# A nanobody against a rhodanese-like domain

Let's begin with the surface our nanobody covers: a helical patch on a rhodanese-like domain-containing protein from Clostridiaceae. It offers exposed hydrophobic side chains, among them a leucine, a phenylalanine and an isoleucine, with acidic residues alongside.

Here is the target: MYKDIDITESIKLIDENKDLIILDVRTEEEYKEDGYIKNAKLIPLGRLLFSIDELDGYEDSPILVYCRRGSRSMQACEILEDNGFTELYNMMGGFSKLVNEGPKELWNK

And here is the starting nanobody: EVQLVESGGGLVQTGGSLRLSCTASGSLFIFSSMGWYRQVPGTQYELVAGILSSGKAIYEDSVKGRFTISRDNAKNTLYLQMNSLKPEDTGMYYCAGLNRTTRAVSWGQGTQVTVSS

Computed backbone of the complex, before any changes:
Amino acid sequence: MYKDIDITESIKLIDENKDLIILDVRTEEEYKEDGYIKNAKLIPLGRLLFSIDELDGYEDSPILVYCRRGSRSMQACEILEDNGFTELYNMMGGFSKLVNEGPKELWNK
Amino acid sequence: EVQLVESGGGLVQTGGSLRLSCTASGSLFIFSSMGWYRQVPGTQYELVAGILSSGKAIYEDSVKGRFTISRDNAKNTLYLQMNSLKPEDTGMYYCAGLNRTTRAVSWGQGTQVTVSS
């Protein structure tokens, strides 16, 4: 079961959990052109189902999943849940909301 | 080692249909998830449709409503029904399966789908 959390909760999670895995499921083009959350690992949704081994060892780690607006990251959480990942957070509003409302220090361009 | 073999590709006119099959040399129970990927020339592989161990289907947005994935474990076969085909659906289509224990991915050899205008 994954949890939908808002931007405020997401920022708190990032600040309080140094071992948090931040998973960006946008396209490579979005990552390169729009910026990304610092330390995010990029696995586009379109290849995540068959790239699960890139997350081997993190099945019980907290993972914050984001995309542009929250829809693709919800599907990513379903894929991860199906594959035994136990502490999943979906960032509601996605990268777009973080850029508009969150601290600039959390992301790169 | 379980091998995956695709069939059912071919040449079809815009608006037509094809049904792809992916038959395993052994039991599909070794796979948690399966899916169909396609490669359009000059691009990376992208998931077209996936089916999770729960039976839930996942579709790329451009194929939703037109394509249907299904899995028949008794026949060791994964299917992709492709309706209302468009020229942009042209590509090599690959079957893949995710090993539930090792998380290794098995890939088929691919089957060509060509949609003519």
């Amino acid at each position: 079961m994954y949890k939908d959390i808002d931007i405020t909760e997401s920022i708190k999670l990032i600040d309080e959990n140094k071992d948090l895995i931040i998973l960006d499921v946008r396209t490579e083009e979005e990552y390169k052109e729009d910026g990304y959350i610092k330390n995010a690992k990029l696995i586009p949704l379109g290849r995540l189902l068959f790239s699960i081994d890139e997350l081997d060892g993190y099945e019980d780690s907290p993972i914050l999943v984001y995309c542009r607006r929250g829809s693709r990251s919800m599907q990513a959480c379903e894929i991860l849940e199906d594959n035994g990942f136990t502490e999943l957070y979906n960032m509601m509003g996605g990268f777009s909301k973080l850029v508009n409302e969150g601290p600039k220090e959390l992301w790169n361009k | 080692e379980v091998q995956l073999v695709e069939s059912g590709g071919g040449l079809v006119q815009t608006g037509g249909s094809l049904r792809l099959s992916c038959t395993a040399s052994g039991s599909l129970f070794i796979f948690s998830s399966m899916g169909w990927y396609r490669q359009v020339p000059g691009t990376q592989y992208e998931l077209v449709a996936g089916i999770l161990s729960s039976g839930k289907a996942i579709y790329e947005d451009s194929v939703k409503g037109r394509f249907t994935i299904s899995r028949d474990n008794a026949k060791n076969t994964l299917y992709l029904q492709m309706n209302s085909l468009k020229p942009e659906d042209t590509g090599m289509y690959y079957c893949a399966g995710l090993n539930r224990t090792t998380r290794a991915v098995s890939w088929g050899q691919g089957t060509q789908v060509t949609v003519s205008s």

Every structure and every change in binding we discuss is a computed prediction, not an experimental observation. Residues are numbered sequentially along each chain, without an antibody numbering scheme.

At the start, the binder's Y37, A96, L98 and V105 gather around target F50, while binder S33 rests on target L49 and binder L47 on target G46. In CDR2, L52 and S53 meet target D82, K56 pairs with target E78, and I58 lies against target I79. From CDR3, R103 forms salt bridges with target D56 and E59.

All substitutions are in the binder. Each variant is built on, and compared with, the best design so far, which we'll call the working design.

## M34Y and A96M

The M34Y, A96M variant is predicted to bind about as well as the starting design. M34, in CDR1, only grazes target L49 and F50, and tyrosine makes no lasting contact. In CDR3, position 96 trades target F50 for L49. Binder Y45 and W107 pick up F50 as L98 lets go, so the packing seems to be redistributed without net benefit. We keep the starting sequence.

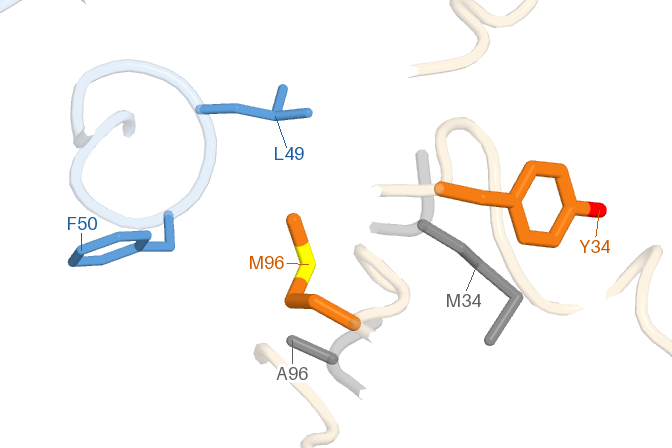
A96M and M34Y beside target L49 and F50, with old side chains in gray, new ones in orange and target residues in blue. Dashes in these pictures mark polar contacts in a single prediction; the text goes by what most predictions agree on, which may be fewer bonds.

## M34E and S53R

With M34E and S53R, the complex is predicted to form less readily. S53 hydrogen-bonds to target D82, and arginine might seem a natural partner for that acid, but the variant cannot be placed reliably on the target. A charge at position 34, which usually faces a nanobody's core, could be the trouble. Neither substitution is kept.

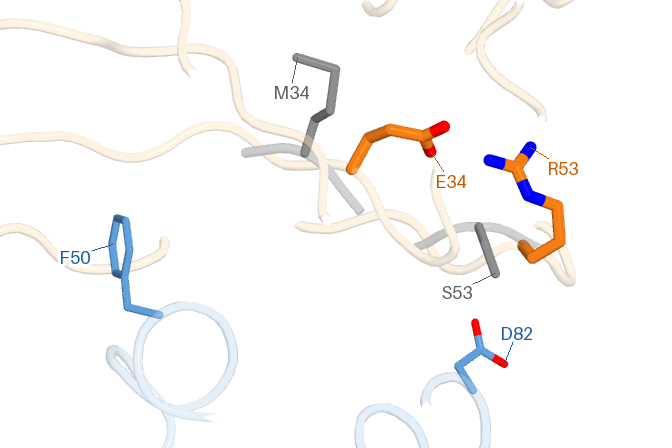
S53R and M34E with target F50 and D82.

## G50M and S53K

Next come G50M and S53K, which together neither help nor hurt modelled binding. Methionine reaches target L49 and I79, where glycine only brushes L49, and K53 retains the backbone hydrogen bond to target D82. However, binder A96 and L98 lose target F50, and binder L47 loses its backbone bond to target G46. Gains and losses plausibly cancel, and the working design stands.

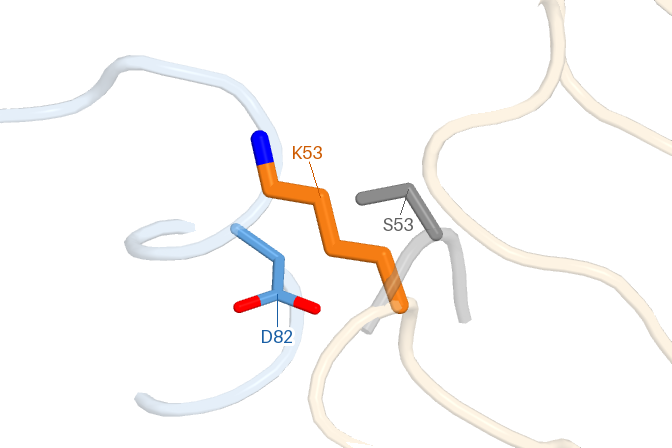
S53K next to target D82.

## S53G and R103I

The S53G, R103I variant is predicted to be a far weaker binder. It has no dependable structure, so consider what is removed. Glycine lacks the hydroxyl that serine offers target D82, and isoleucine cannot replace arginine's salt bridges to target D56 and E59 or its hydrogen bond to the target's N83 backbone. Either loss could matter, and we drop the pair.

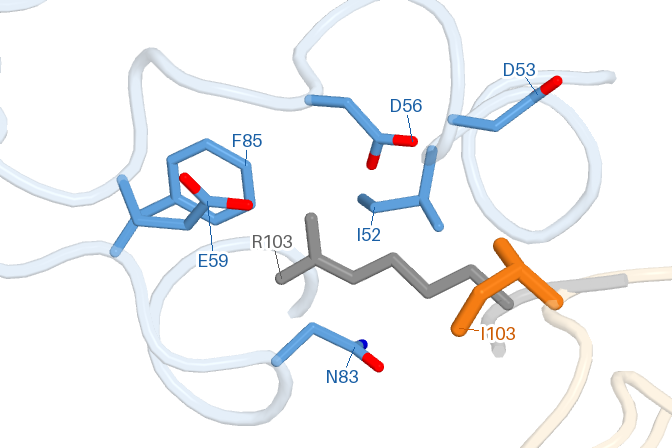
R103I among target I52, D53, D56, E59, N83 and F85.

## L52T and G97Y

Upon L52T and G97Y, the complex is expected to form less readily, and its arrangement is uncertain. Threonine offers less hydrocarbon than the leucine lying against target D82, while tyrosine puts a large ring where glycine just skims target F50. Lost packing and crowding are both possible explanations. The working design is unchanged.

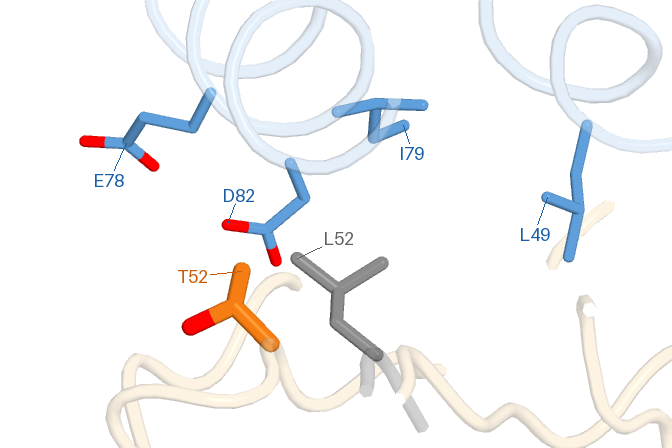
L52T with target L49, E78, I79 and D82.

## A96N and G97W

Now take A96N and G97W, which hurt predicted binding badly. A polar amide replaces the methyl group touching target F50, and the largest side chain arrives next door. That may spoil the fit around the phenylalanine, though we have no trustworthy structure to check. Both are set aside.

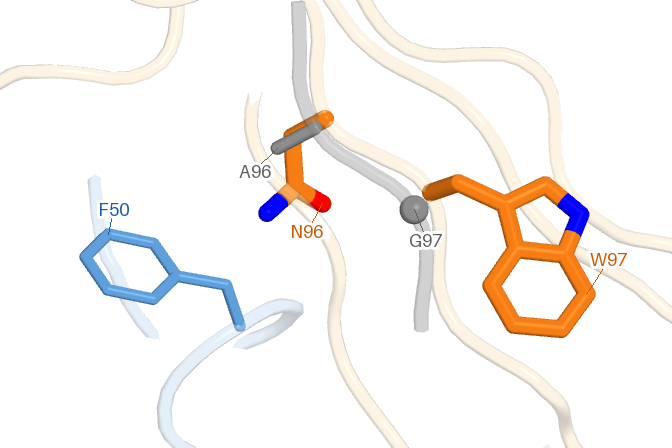
A96N and G97W beside target F50.

## L28M and S33N

The L28M, S33N variant is a stronger binder in the prediction. Position 28 has no sustained contact before or after. Serine 33 simply rests on target L49, whereas asparagine also hydrogen-bonds to the L49 backbone and reaches target F50. Elsewhere, binder Y37 gains packing with target G46 and binder L47 with target L45, although L47 and S53 give up backbone hydrogen bonds.

An amide seems well suited to a backbone group exposed among hydrophobic side chains, but the substitutions are not tested separately. Both enter the working design.

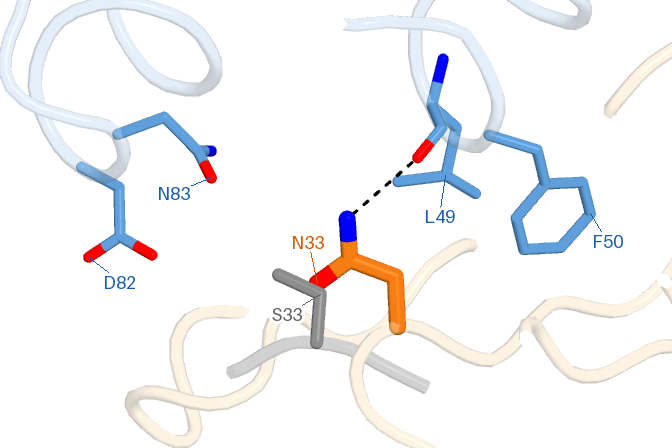
S33N with target L49, F50, D82 and N83.

## L52S and Y59K

With L52S and Y59K, the modelled complex forms far less readily. Leucine 52 now lies against target I79 as well as D82; serine gains a hydrogen bond to D82 but loses I79. Position 59 keeps its backbone bond to target Q75. The binder's recently gained packing through N33, Y37 and L47 also disappears, suggesting that new polar contacts cannot repay the loss of close fit. We keep neither change.

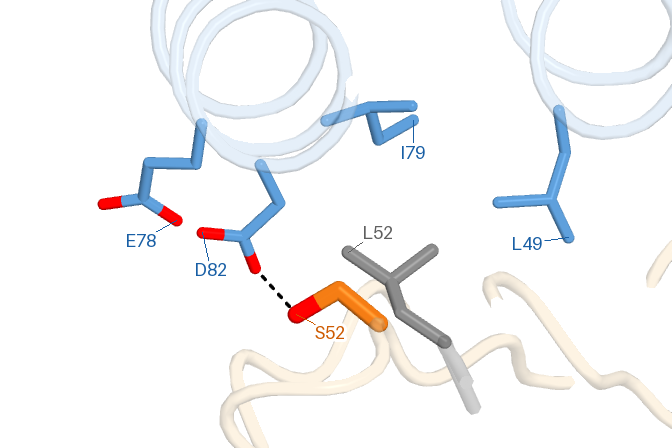
L52S with target L49, E78, I79 and D82.

## L52I and T101V

We turn to L52I and T101V, which help computed binding. Isoleucine touches target I79 and D82 just as leucine does, and position 101 has no persistent contact in either form. The contacts don't explain the improvement. Both substitutions are carried forward.

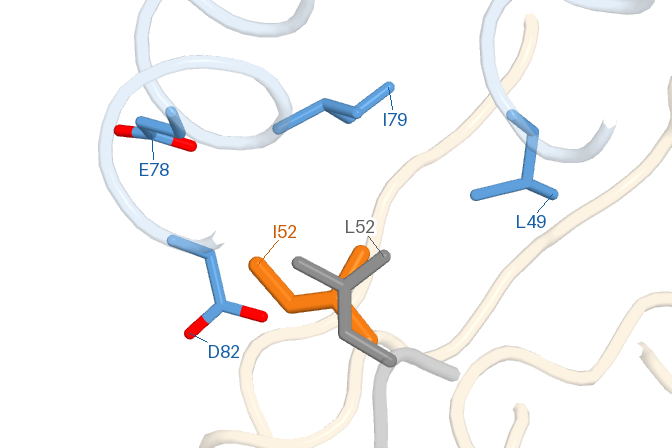
L52I with target L49, E78, I79 and D82.

## G50R, I52L and S53G

The G50R, I52L, S53G variant is expected to bind far more weakly, and no reliable complex emerges. Arginine brings bulk and charge near the hydrophobic target L49. Since methionine was tolerated here earlier, size alone seems an incomplete explanation. The variant also reverts position 52 and removes the hydroxyl facing target D82, so the blame may be shared. Nothing is retained.

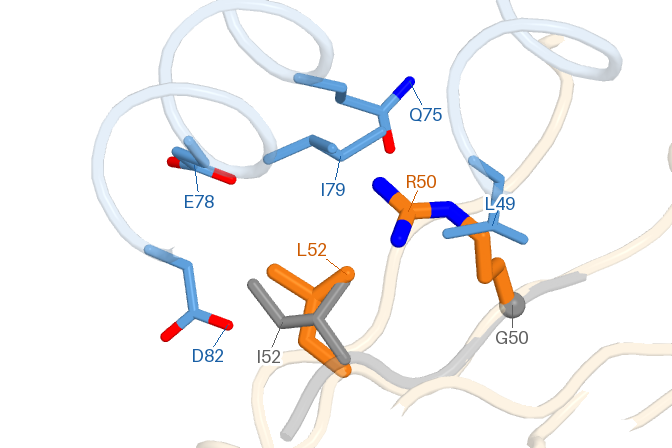
I52L and G50R, laid onto the working design's pose, with target L49, Q75, E78, I79 and D82.

## F29S, S53N and A57G

Upon F29S, S53N and A57G, the complex is predicted to form more readily. Position 29 makes no steady contact either way, and the new G57 just brushes target Q75. Position 53 now bonds to target D82 through its backbone instead of its side chain, and binder S54 adds a backbone bond to the same acid.

Backbone NH groups are good partners for a carboxylate, so perhaps CDR2 settles more comfortably around D82. We cannot credit any one substitution, and all three join the working design.

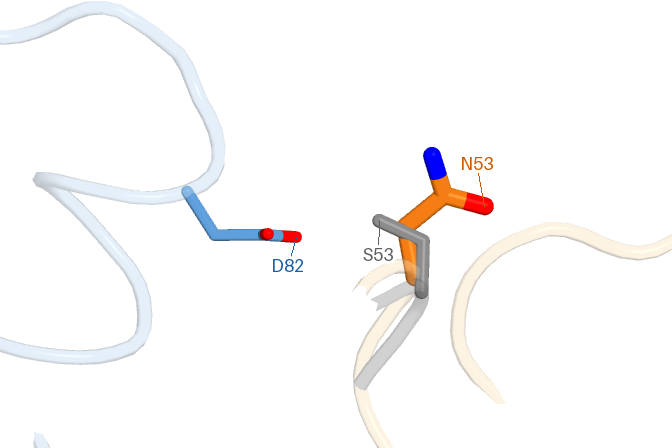
S53N next to target D82.

## N33W, Y59N and G97D

Consider N33W, Y59N and G97D, which sharply reduce predicted binding. Tryptophan removes the amide that bonds to the target's L49 backbone, and aspartate puts a charge near target F50. Position 59 bonds to target Q75 through its backbone, so the cost of losing its ring is less obvious. With the complex poorly defined, these remain suspects, and the working design stands.

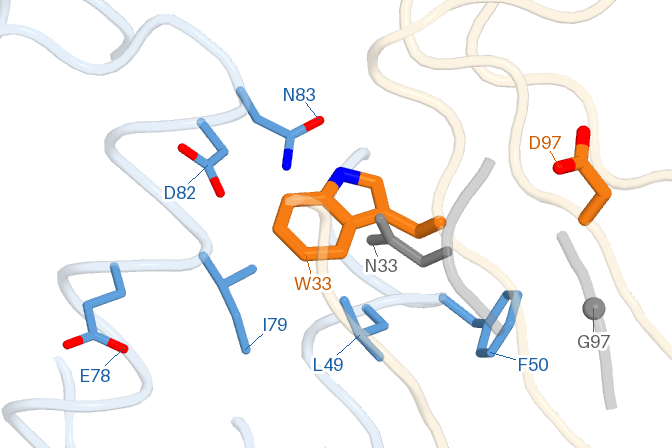
N33W and G97D with target L49, F50, E78, I79, D82 and N83.

## G50S, Y59R and L98F

The G50S, Y59R, L98F variant is computed to be a much weaker binder. Leucine 98 sits against target F50, and phenylalanine, though also hydrophobic, may be too bulky for that spot. Serine adds a polar group near target L49, and the tyrosine at 59 is again removed. No credible structure separates these effects, and we discard the set.

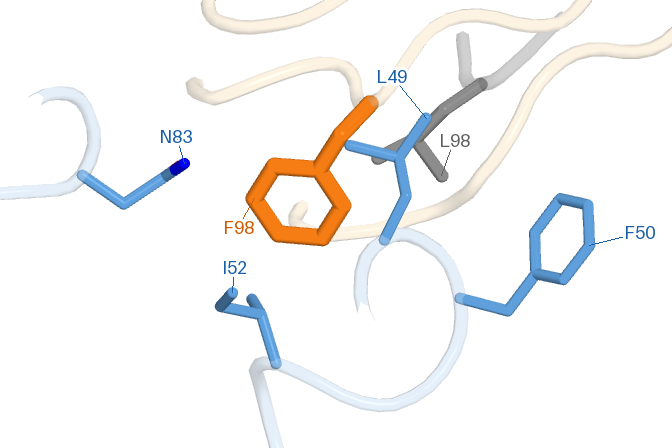
L98F with target L49, F50, I52 and N83.

## N33R, I52A and Y59F

With N33R, I52A and Y59F, the complex is expected to form far less readily. Its geometry is unresolved, but arginine is unlikely to reproduce asparagine's compact fit at target L49 and F50, and alanine probably falls short of target I79. Y59F removes only a hydroxyl, though we cannot assume that is harmless. None is adopted.

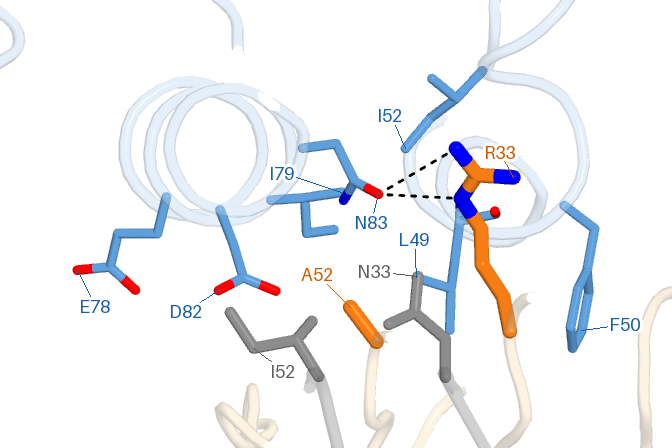
N33R and I52A near target L49, F50, I79 and D82.

## I52L and L98R

Here we have I52L and L98R, which hurt modelled binding. Leucine keeps target I79 and D82 and adds E78. Arginine still lies against target F50, hydrogen-bonds to its backbone and forms a salt bridge with target D53. These richer contacts don't account for the result. The cost of stripping water from arginine might, as might the return to leucine. We keep I52 and L98 in the binder.

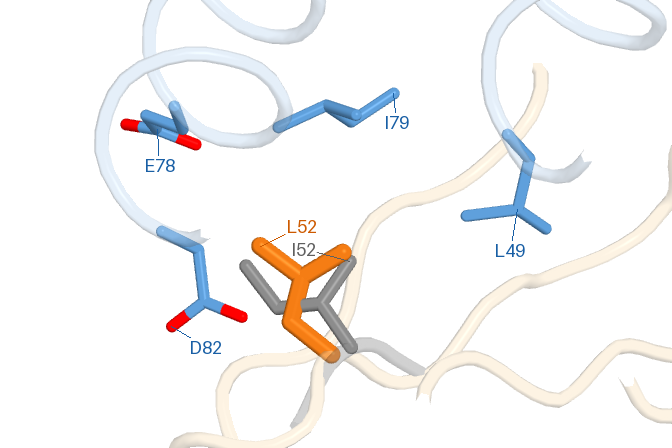
I52L with target L49, E78, I79 and D82.

## G35K and N53F

The G35K, N53F variant is predicted to bind far more weakly, with no convincing placement on the target. Glycine 35 lies just within reach of target L49 and F50, where a long, charged lysine would probably fit poorly. Phenylalanine may also disturb the loop whose backbone holds target D82. Neither is kept.

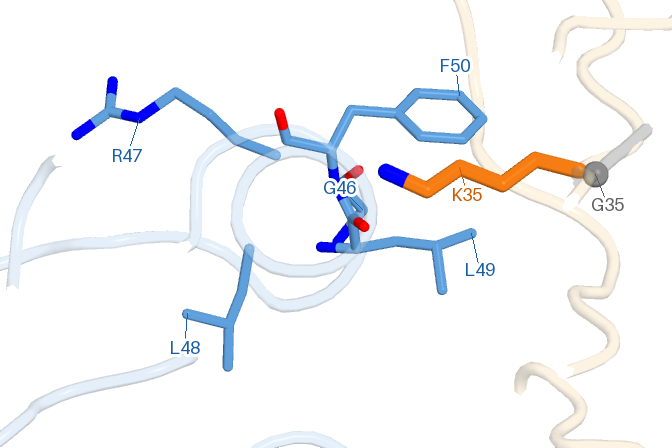
G35K, laid onto the working design's pose, with target G46, R47, L48, L49 and F50.

## The resulting design

The best design overall carries L28M, F29S, S33N, L52I, S53N, A57G and T101V. It is predicted to bind far better than the start, with moderate confidence in the modelled interface.

Its sequence is: EVQLVESGGGLVQTGGSLRLSCTASGSMSIFSNMGWYRQVPGTQYELVAGIINSGKGIYEDSVKGRFTISRDNAKNTLYLQMNSLKPEDTGMYYCAGLNRVTRAVSWGQGTQVTVSS

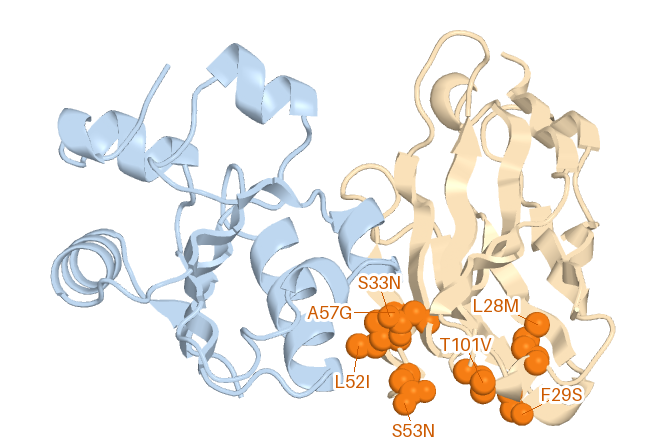
The whole final complex, with the target in pale blue, the binder in pale orange and side chains that differ from the start as orange spheres.

## What this target wants from a binder

Every variant changes several residues, so preferences at single positions are inferences. Around target L49 and F50, the predictions favor a compact amide at binder position 33 and hydrophobic packing from Y37, A96, L98 and V105. Binder L47 extends that surface to target L45 and G46.

Along the target helix bearing I79 and D82, they favor a branched hydrophobic residue at binder position 52, isoleucine in the best design, and a small polar residue at 53, with the backbone of 53 and 54 holding D82. Binder I58 covers target Q75 and I79, while binder K56, Y59 and D61 make polar contacts with target E78, Q75 and S71, respectively. Keeping Y59 looks prudent, since every variant replacing it fares far worse.

The predictions discourage shrinking binder residue 52, placing very large side chains at 33, and replacing the glycine at 97. They also discourage charges at binder positions 35, 50 and 98, beside the target's hydrophobic patch. For all the acids on this surface, the predictions favor preserving close, uncharged packing over adding another salt bridge.